# Side-chain replacements in a minibinder against dihydrofolate synthase/folylpolyglutamate synthase

The target was dihydrofolate synthase/folylpolyglutamate synthase from Alphaproteobacteria.

Target sequence: MPPPNLAGPHRRRNAAIAAAALDHLPGITVSDEAITKGFENIDWPARIQHLQSGALAGILRPDQELWLDGGHNPASGEAIRDWLALEQQKPLHLVMGMLNSKDPDAFLAPFKDRITSLHAVTIPGEANSLSAEELADRAASVGLAATTAETVRKALEEIVQDQPGPGRILITGSLYLAGKVLAENA

Starting minibinder sequence: MTPEELVAEFAAILGLSIPEFMELMEKMRQEHFSGLSLRQVLELLAAWPGDAEEIVREFYERQRQ

A model of the two together, with the target as the first chain:
Amino acid sequence: MPPPNLAGPHRRRNAAIAAAALDHLPGITVSDEAITKGFENIDWPARIQHLQSGALAGILRPDQELWLDGGHNPASGEAIRDWLALEQQKPLHLVMGMLNSKDPDAFLAPFKDRITSLHAVTIPGEANSLSAEELADRAASVGLAATTAETVRKALEEIVQDQPGPGRILITGSLYLAGKVLAENA
Amino acid sequence: MTPEELVAEFAAILGLSIPEFMELMEKMRQEHFSGLSLRQVLELLAAWPGDAEEIVREFYERQRQ
């Protein structure tokens, strides 16, 4: 027997209480303009999100794209594979950070044949992050051209310097990394 | 899911009042998402509700030690 359904008046009241609590909270208010620019087509932050402006996006050349995804599991890898199948063919450069409790090989497997290079980072402030070196070693063991970078910013600068011509950069591997990127790119 | 739905559902899952849950989320923001506002954290998590439930529950259990 399922429990009684709390839909209707109770669900609406709980949602209204939650909305009021959200409206009361102090925080940095991102302007509608900044939100629109940073999250064009923005219903879903960090779900294969095109970052078209901001401090990190601004590092790239106009023929390069910056994308953000918070995924870390095989289903997320499959979503990335399906997305890449619908996009124009371009070299794909990953900037990746992942927690040590996750499986990089399983995440990468669905789309690893599409990866031109992988640039591993340690997720700032996360004690449970795989080190950049451990992540790069794991990626290399499955055949990827993997290096390390001290930060996402430095990884982007290295890709811009080393990769002439059009390209796509995807930052992925963790919601914690996605949060740092969203904050830095603002 | 919306940030409002996430708050209501996750507070209920953890057995917390909404104010208690919002205090938990502010702690999580400070520790893991310090460059984002609390609204932005909830928006990010609401885009990833299965992953969000896992990491919020893990954070809550750590706070209770």
């Amino acid at each position: 027997m399922p429990p009684p359904n709390l839909a209707g008046p109770h669900r609406r009241r709980n949602a209204a209480i939650a909305a009021a609590a959200l409206d009361h909270l102090p925080g940095i208010t991102v302007s509608d303009e900044a939100i629109t620019k940073g999250f064009e087509n923005i219903d879903w932050p960090a779900r294969i999100q095109h970052l078209q402006s901001g401090a990190l996006a601004g590092i790239l050349r106009p023929d390069q794209e910056l994308w953000l995804d918070g995924g870390h599991n095989p289903a997320s890898g499959e979503a990335i594979r399906d997305w890449l199948a619908l996009e124009q063919q371009k070299p794909l450069h990953l900037v990746m950070g992942m927690l040590n409790s996750k499986d990089p090989d399983a995440f990468l497997a669905p789309f690893k044949d599409r990866i031109t290079s992988l640039h591993a980072v340690t997720i700032p402030g996360e004690a449970n992050s795989l080190s950049a070196e451990e992540l790069a070693d794991r990626a290399a063991s499955v055949g990827l051209a993997a290096t390390t970078a001290e930060t996402v910013r430095k990884a982007l600068e290295e890709i811009v310097q080393d990769q002439p011509g059009p390209g796509r950069i995807l930052i992925t591997g963790s919601l914690y990394l996605a949060g740092k990127v969203l904050a830095e790119n603002a | 899911m919306t940030p409002e739905e996430l708050v209501a559902e996750f507070a209920a899952i953890l057995g917390l009042s909404i104010p208690e849950f919002m205090e938990l989320m502010e702690k999580m923001r400070q520790e893991h998402f310090s460059g984002l506002s609390l609204r932005q954290v909830l928006e990010l998590l609401a885009a990833w509700p299965g992953d969000a439930e896992e990491i919020v529950r893990e954070f809550y259990e750590r706070q209770r030690q």

All structures and binding outcomes described here were predicted by computation rather than measured.

## 1. Variant E4L

With E4L in binder helix 1, the predicted interaction was essentially undisturbed. The glutamate had rested against target A19 and L22, whereas the leucine met N14, I17, A18 and F39. The binder shifted, and its V7 and A8 lost their contacts with target A18 and N14, possibly offsetting the new hydrophobic packing. The starting design was retained.

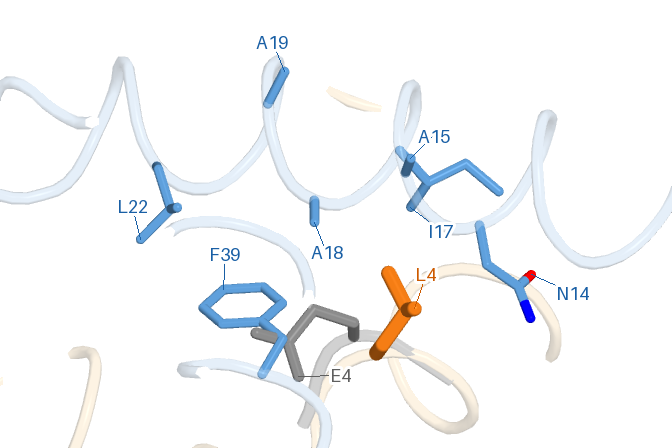
E4L is shown with the old side chain in gray, the new one in orange, and target residues including N14, A18, L22 and F39 in blue. In every panel, a dashed line is a polar contact in that particular model; only those that persist from model to model count as bonds in the text.

## 2. Variant D51E

In the D51E variant, the binder's predicted hold on the target was stronger. The aspartate in helix 4 had hydrogen-bonded to target H72, while the longer glutamate only grazed H72, N73, S76 and L175. These light contacts did not explain the gain. D51E was carried forward.

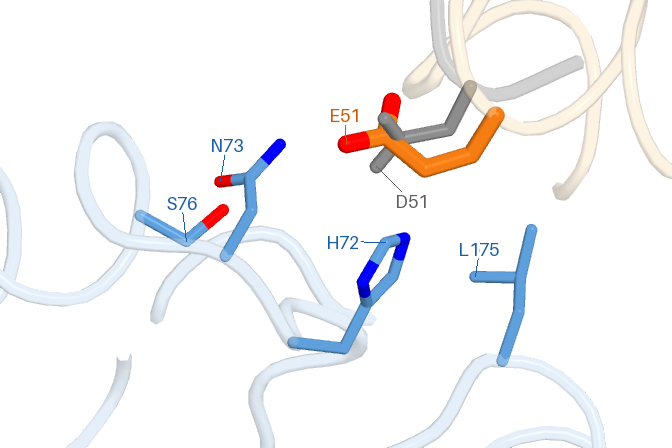
D51E is shown with target H72, N73, S76 and L175.

## 3. Variant E51Y

Given E51Y, binding was expected to be diminished relative to the best design so far. The tyrosine lay against target G70, G71, H72, S76 and L175, making fuller contact than the glutamate, but the binder moved. A bulky, uncharged ring may have suited this glycine-containing loop less well than an acidic side chain. E51 was kept.

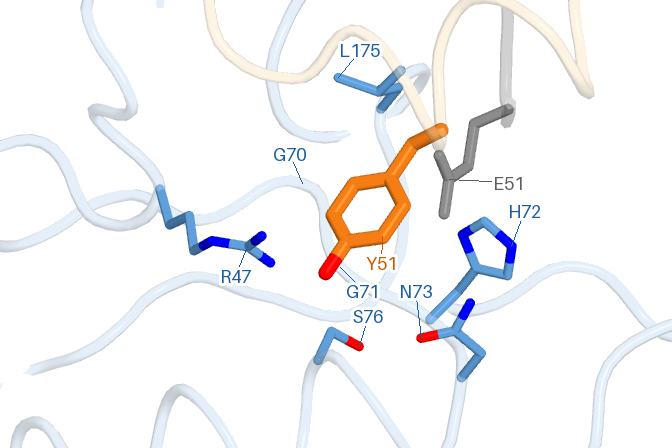
E51Y is shown with target residues including G70, G71, H72, S76 and L175.

## 4. Variant W48H

Due to W48H, in the binder loop between helices 3 and 4, the predicted interaction was reinforced. The tryptophan had covered target A46, R47, D69, G70, G71 and L175 and hydrogen-bonded to the A46 backbone. The histidine stayed against R47, G70 and L175, and formed hydrogen bonds to D69 and the backbones of R47 and G70.

The binder resettled, so that its L44 reached target A178 and L182 and its E51 met target N73, although its L38 left target I28. The smaller, more polar ring probably matched the polar groups here better and may have let its neighbours sit closer. W48H+D51E became the best design so far.

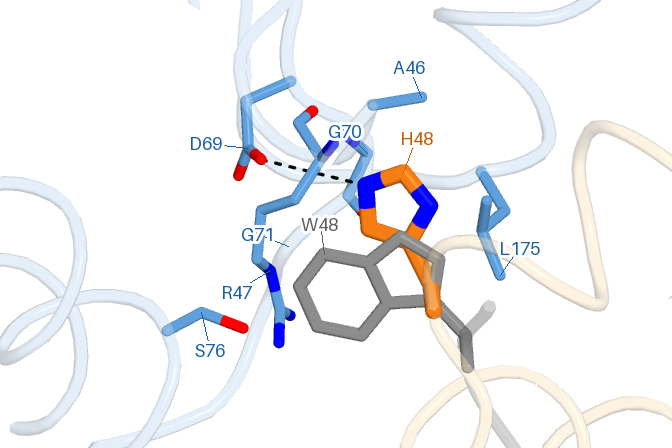
W48H is shown with target residues including A46, R47, D69, G70 and L175.

## 5. Variant E51D

In the E51D variant, which restored the original residue, the modelled hold on the target was about the same. With binder H48 present, E51 had formed a salt bridge with target R47 and a hydrogen bond to S76. The aspartate gave up the bridge, kept the S76 bond and added hydrogen bonds to H72 and N73. Glutamate's earlier advantage therefore seemed to depend on the residue at binder position 48. E51 remained in place.

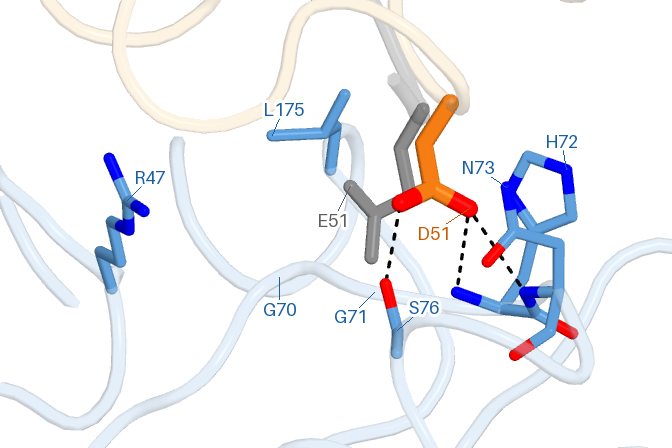
E51D is shown with target residues including R47, H72, N73 and S76.

## 6. Variant E4Q

Given E4Q, expected binding was effectively unaltered. The glutamate in helix 1 had touched only target A19, and the glutamine extended this to A18 and L22. Neither removing the charge nor broadening the contact appeared to matter, and the replacement was not adopted.

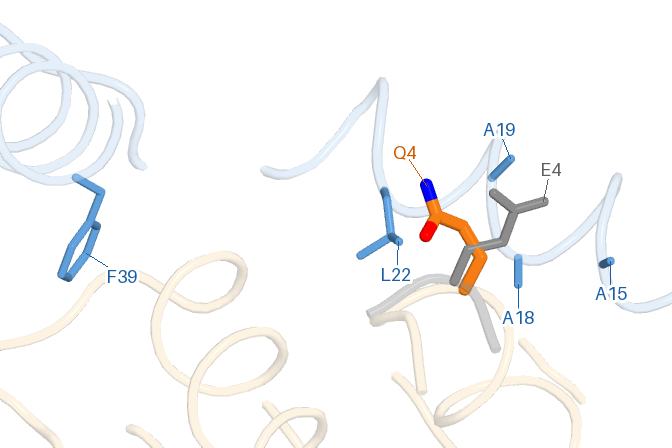
E4Q is shown with target residues including A18, A19 and L22.

## 7. Variant I18L

I18L, in binder helix 2, left the predicted interaction largely undisturbed. Both isomers leaned on target I17, suggesting that this hydrophobic contact was insensitive to where the side chain branched. The binder kept I18.

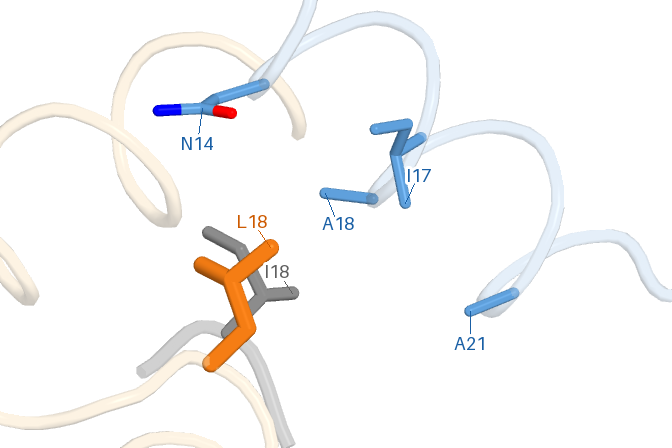
I18L is shown with target N14, I17, A18 and A21.

## 8. Variant L44I

In the L44I variant, the binder's computed hold was virtually unchanged. The leucine in helix 3 had nestled against target L175, A178 and L182, whereas the isoleucine met P45 and L182. Binder E51 lost its salt bridge with target R47, but binder H48 and E51 gained hydrogen bonds to the backbones of target A46 and H72, respectively. These exchanges may have cancelled out, and L44 was retained.

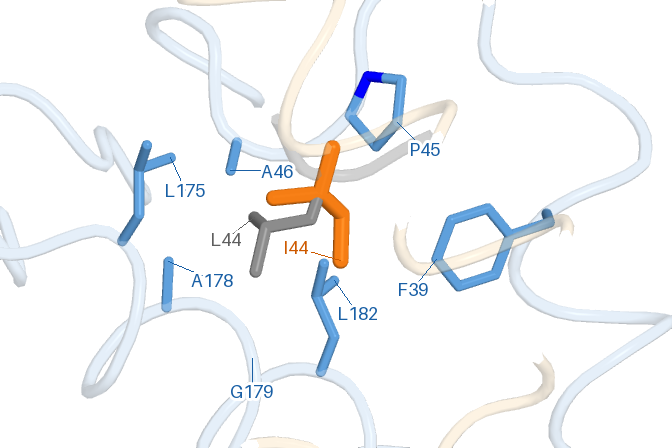
L44I is shown with target residues including P45, L175, A178 and L182.

## 9. Variant L44M

Given L44M, binding was predicted to stay much as it was. The flexible methionine kept the leucine's contacts with target L175 and A178 and traded L182 for A46 and G179. Binder H48 bonded to the target A46 backbone in place of D69, and binder E51 lost its salt bridge. The position appeared to accept hydrophobic side chains of several shapes, and L44 again stayed.

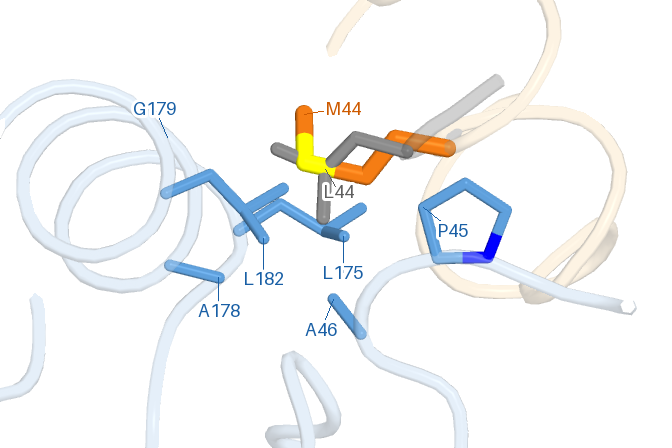
L44M is shown with target residues including A46, L175, A178, G179 and L182.

## 10. Variant H32D

Due to H32D, in binder helix 2, the predicted interaction was severely undermined. The histidine had hydrogen-bonded to target E126 and lain against both E126 and Y176. The aspartate still touched Y176 but placed a negative charge beside E126, so repulsion probably replaced a favorable bond. The binder also shifted, separating its L44 from target A178 and L182 and breaking the bond between its H48 and target D69. H32 was kept.

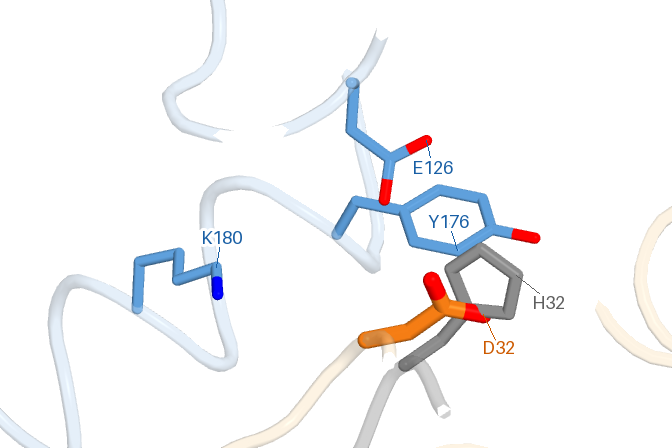
H32D is shown with target E126, Y176 and K180.

## 11. Variant E54K

In the E54K variant, the binder's predicted hold was weaker. The glutamate in helix 4 had formed a salt bridge with target K102 and a hydrogen bond to H72, whereas the lysine found no lasting partner. The binder moved, and its M28, F33 and L44 lost contact with target Y176, L175 and A178, respectively. Reversing the charge opposite K102 was the likely cause, and the replacement was discarded.

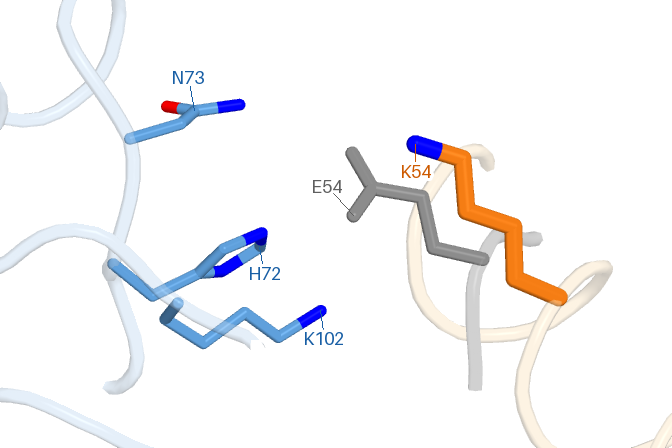
E54K is shown with target H72, N73 and K102.

## 12. Variant I55D

Given I55D, in binder helix 4, expected binding was about level with the best design so far. The isoleucine had contacted target L175 and Y176, while the aspartate kept Y176 and formed a salt bridge with K102. That pairing may have compensated for lost hydrophobic packing, including that of binder L36 and L44 against target L182. I55 was retained.

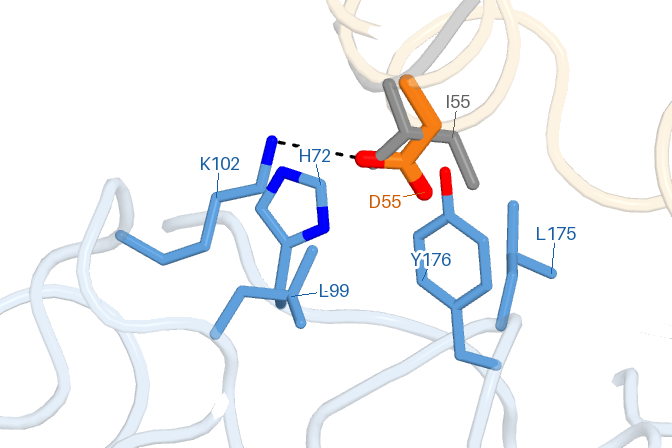
I55D is shown with target residues including K102, L175 and Y176.

## 13. Variant L36T

Owing to L36T, in the binder loop between helices 2 and 3, the modelled interaction was undermined. The leucine had sat against G179, L182 and A183 on a target helix, but the threonine only brushed target W44, G179 and A183. The shorter, more polar side chain probably could not cover this nonpolar patch. New hydrogen bonds from binder E51 did not make up the difference, and L36 was kept.

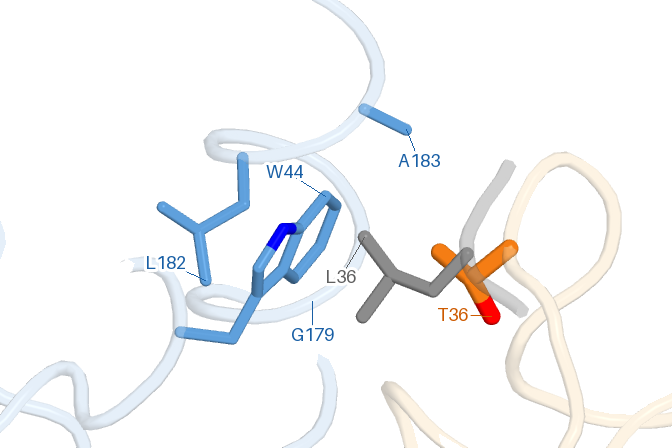
L36T is shown with target W44, G179, L182 and A183.

## 14. Variant R39Q

In the R39Q variant, the predicted hold on the target was little changed. The arginine in binder helix 3 had stretched across target L25, I28 and F39, while the glutamine, in a shifted pose, reached only L25. The arginine had made no salt bridge, and its extra packing seemed dispensable. R39Q was not carried forward.

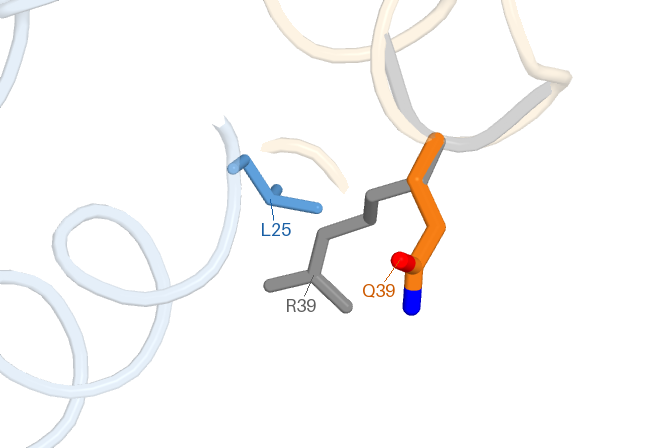
R39Q is shown with target L25, with the previous binder superimposed on the new pose.

## 15. Variant R39W

Given R39W, computed binding was again essentially unaltered. The binder shifted, and the tryptophan lost the arginine's contacts with target L25, I28 and F39 without settling against anything else. This supported the inference that binder position 39 contributed little, and R39 stayed.

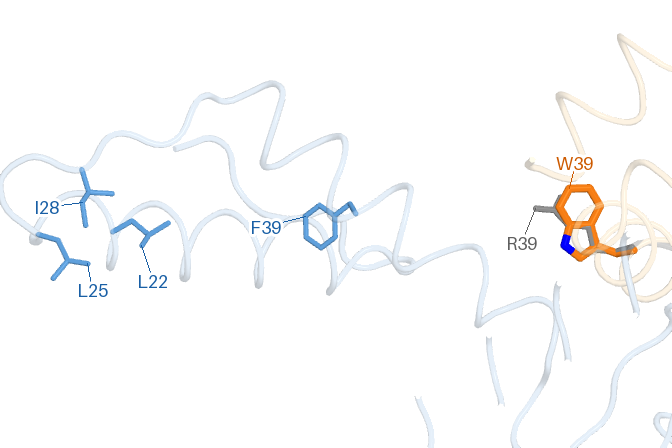
R39W is shown with target L22, L25, I28 and F39.

## 16. Variant E4Y

With E4Y, the predicted interaction was practically undisturbed. Where the glutamate had met only target A19, the tyrosine spread over A15, A18, A19, L22 and F39, and binder I18 gained contact with target A18. The contacts did not explain why this wider footprint brought no benefit, but the result matched those for leucine and glutamine here. E4 was retained.

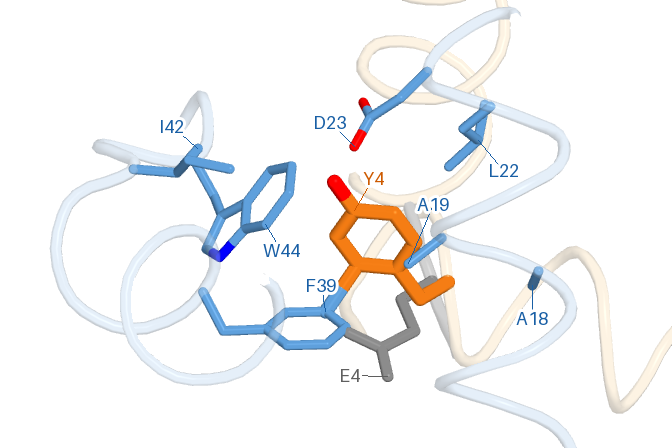
E4Y is shown with target residues including A18, A19, L22 and F39.

## Final design and target preferences

The best design overall was W48H+D51E. It was predicted to bind far better than the starting design, and its interface was modelled with confidence.

Final minibinder sequence: MTPEELVAEFAAILGLSIPEFMELMEKMRQEHFSGLSLRQVLELLAAHPGEAEEIVREFYERQRQ

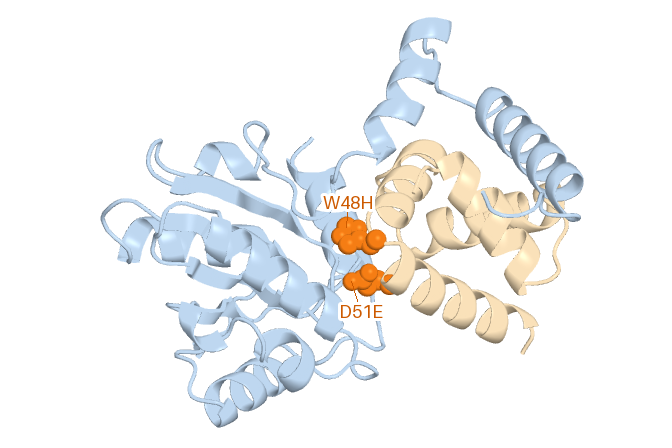
The final complex is shown with the target in pale blue, the binder in pale orange and the W48H+D51E side chains as orange spheres.

The predictions favored polar side chains matched to the target's loops. At binder position 48, histidine, bonding to target D69 and the nearby backbone, was preferred to tryptophan. They also favored histidine at position 32 opposite target E126, glutamate at 54 opposite target K102 and H72, and an acidic residue at 51, where aspartate and glutamate were comparable once H48 was present.

Against the target helix spanning L175 to A183, the predictions favored leucine at binder position 36 and accepted leucine, isoleucine or methionine at 44. Binder positions 4, 18, 39 and 55 tolerated the replacements tried, and added contact alone did not ensure better predicted binding. The changes to avoid were, above all, a negative charge at 32, followed by a positive charge at 54, a bulky aromatic ring at 51 and a short polar side chain at 36.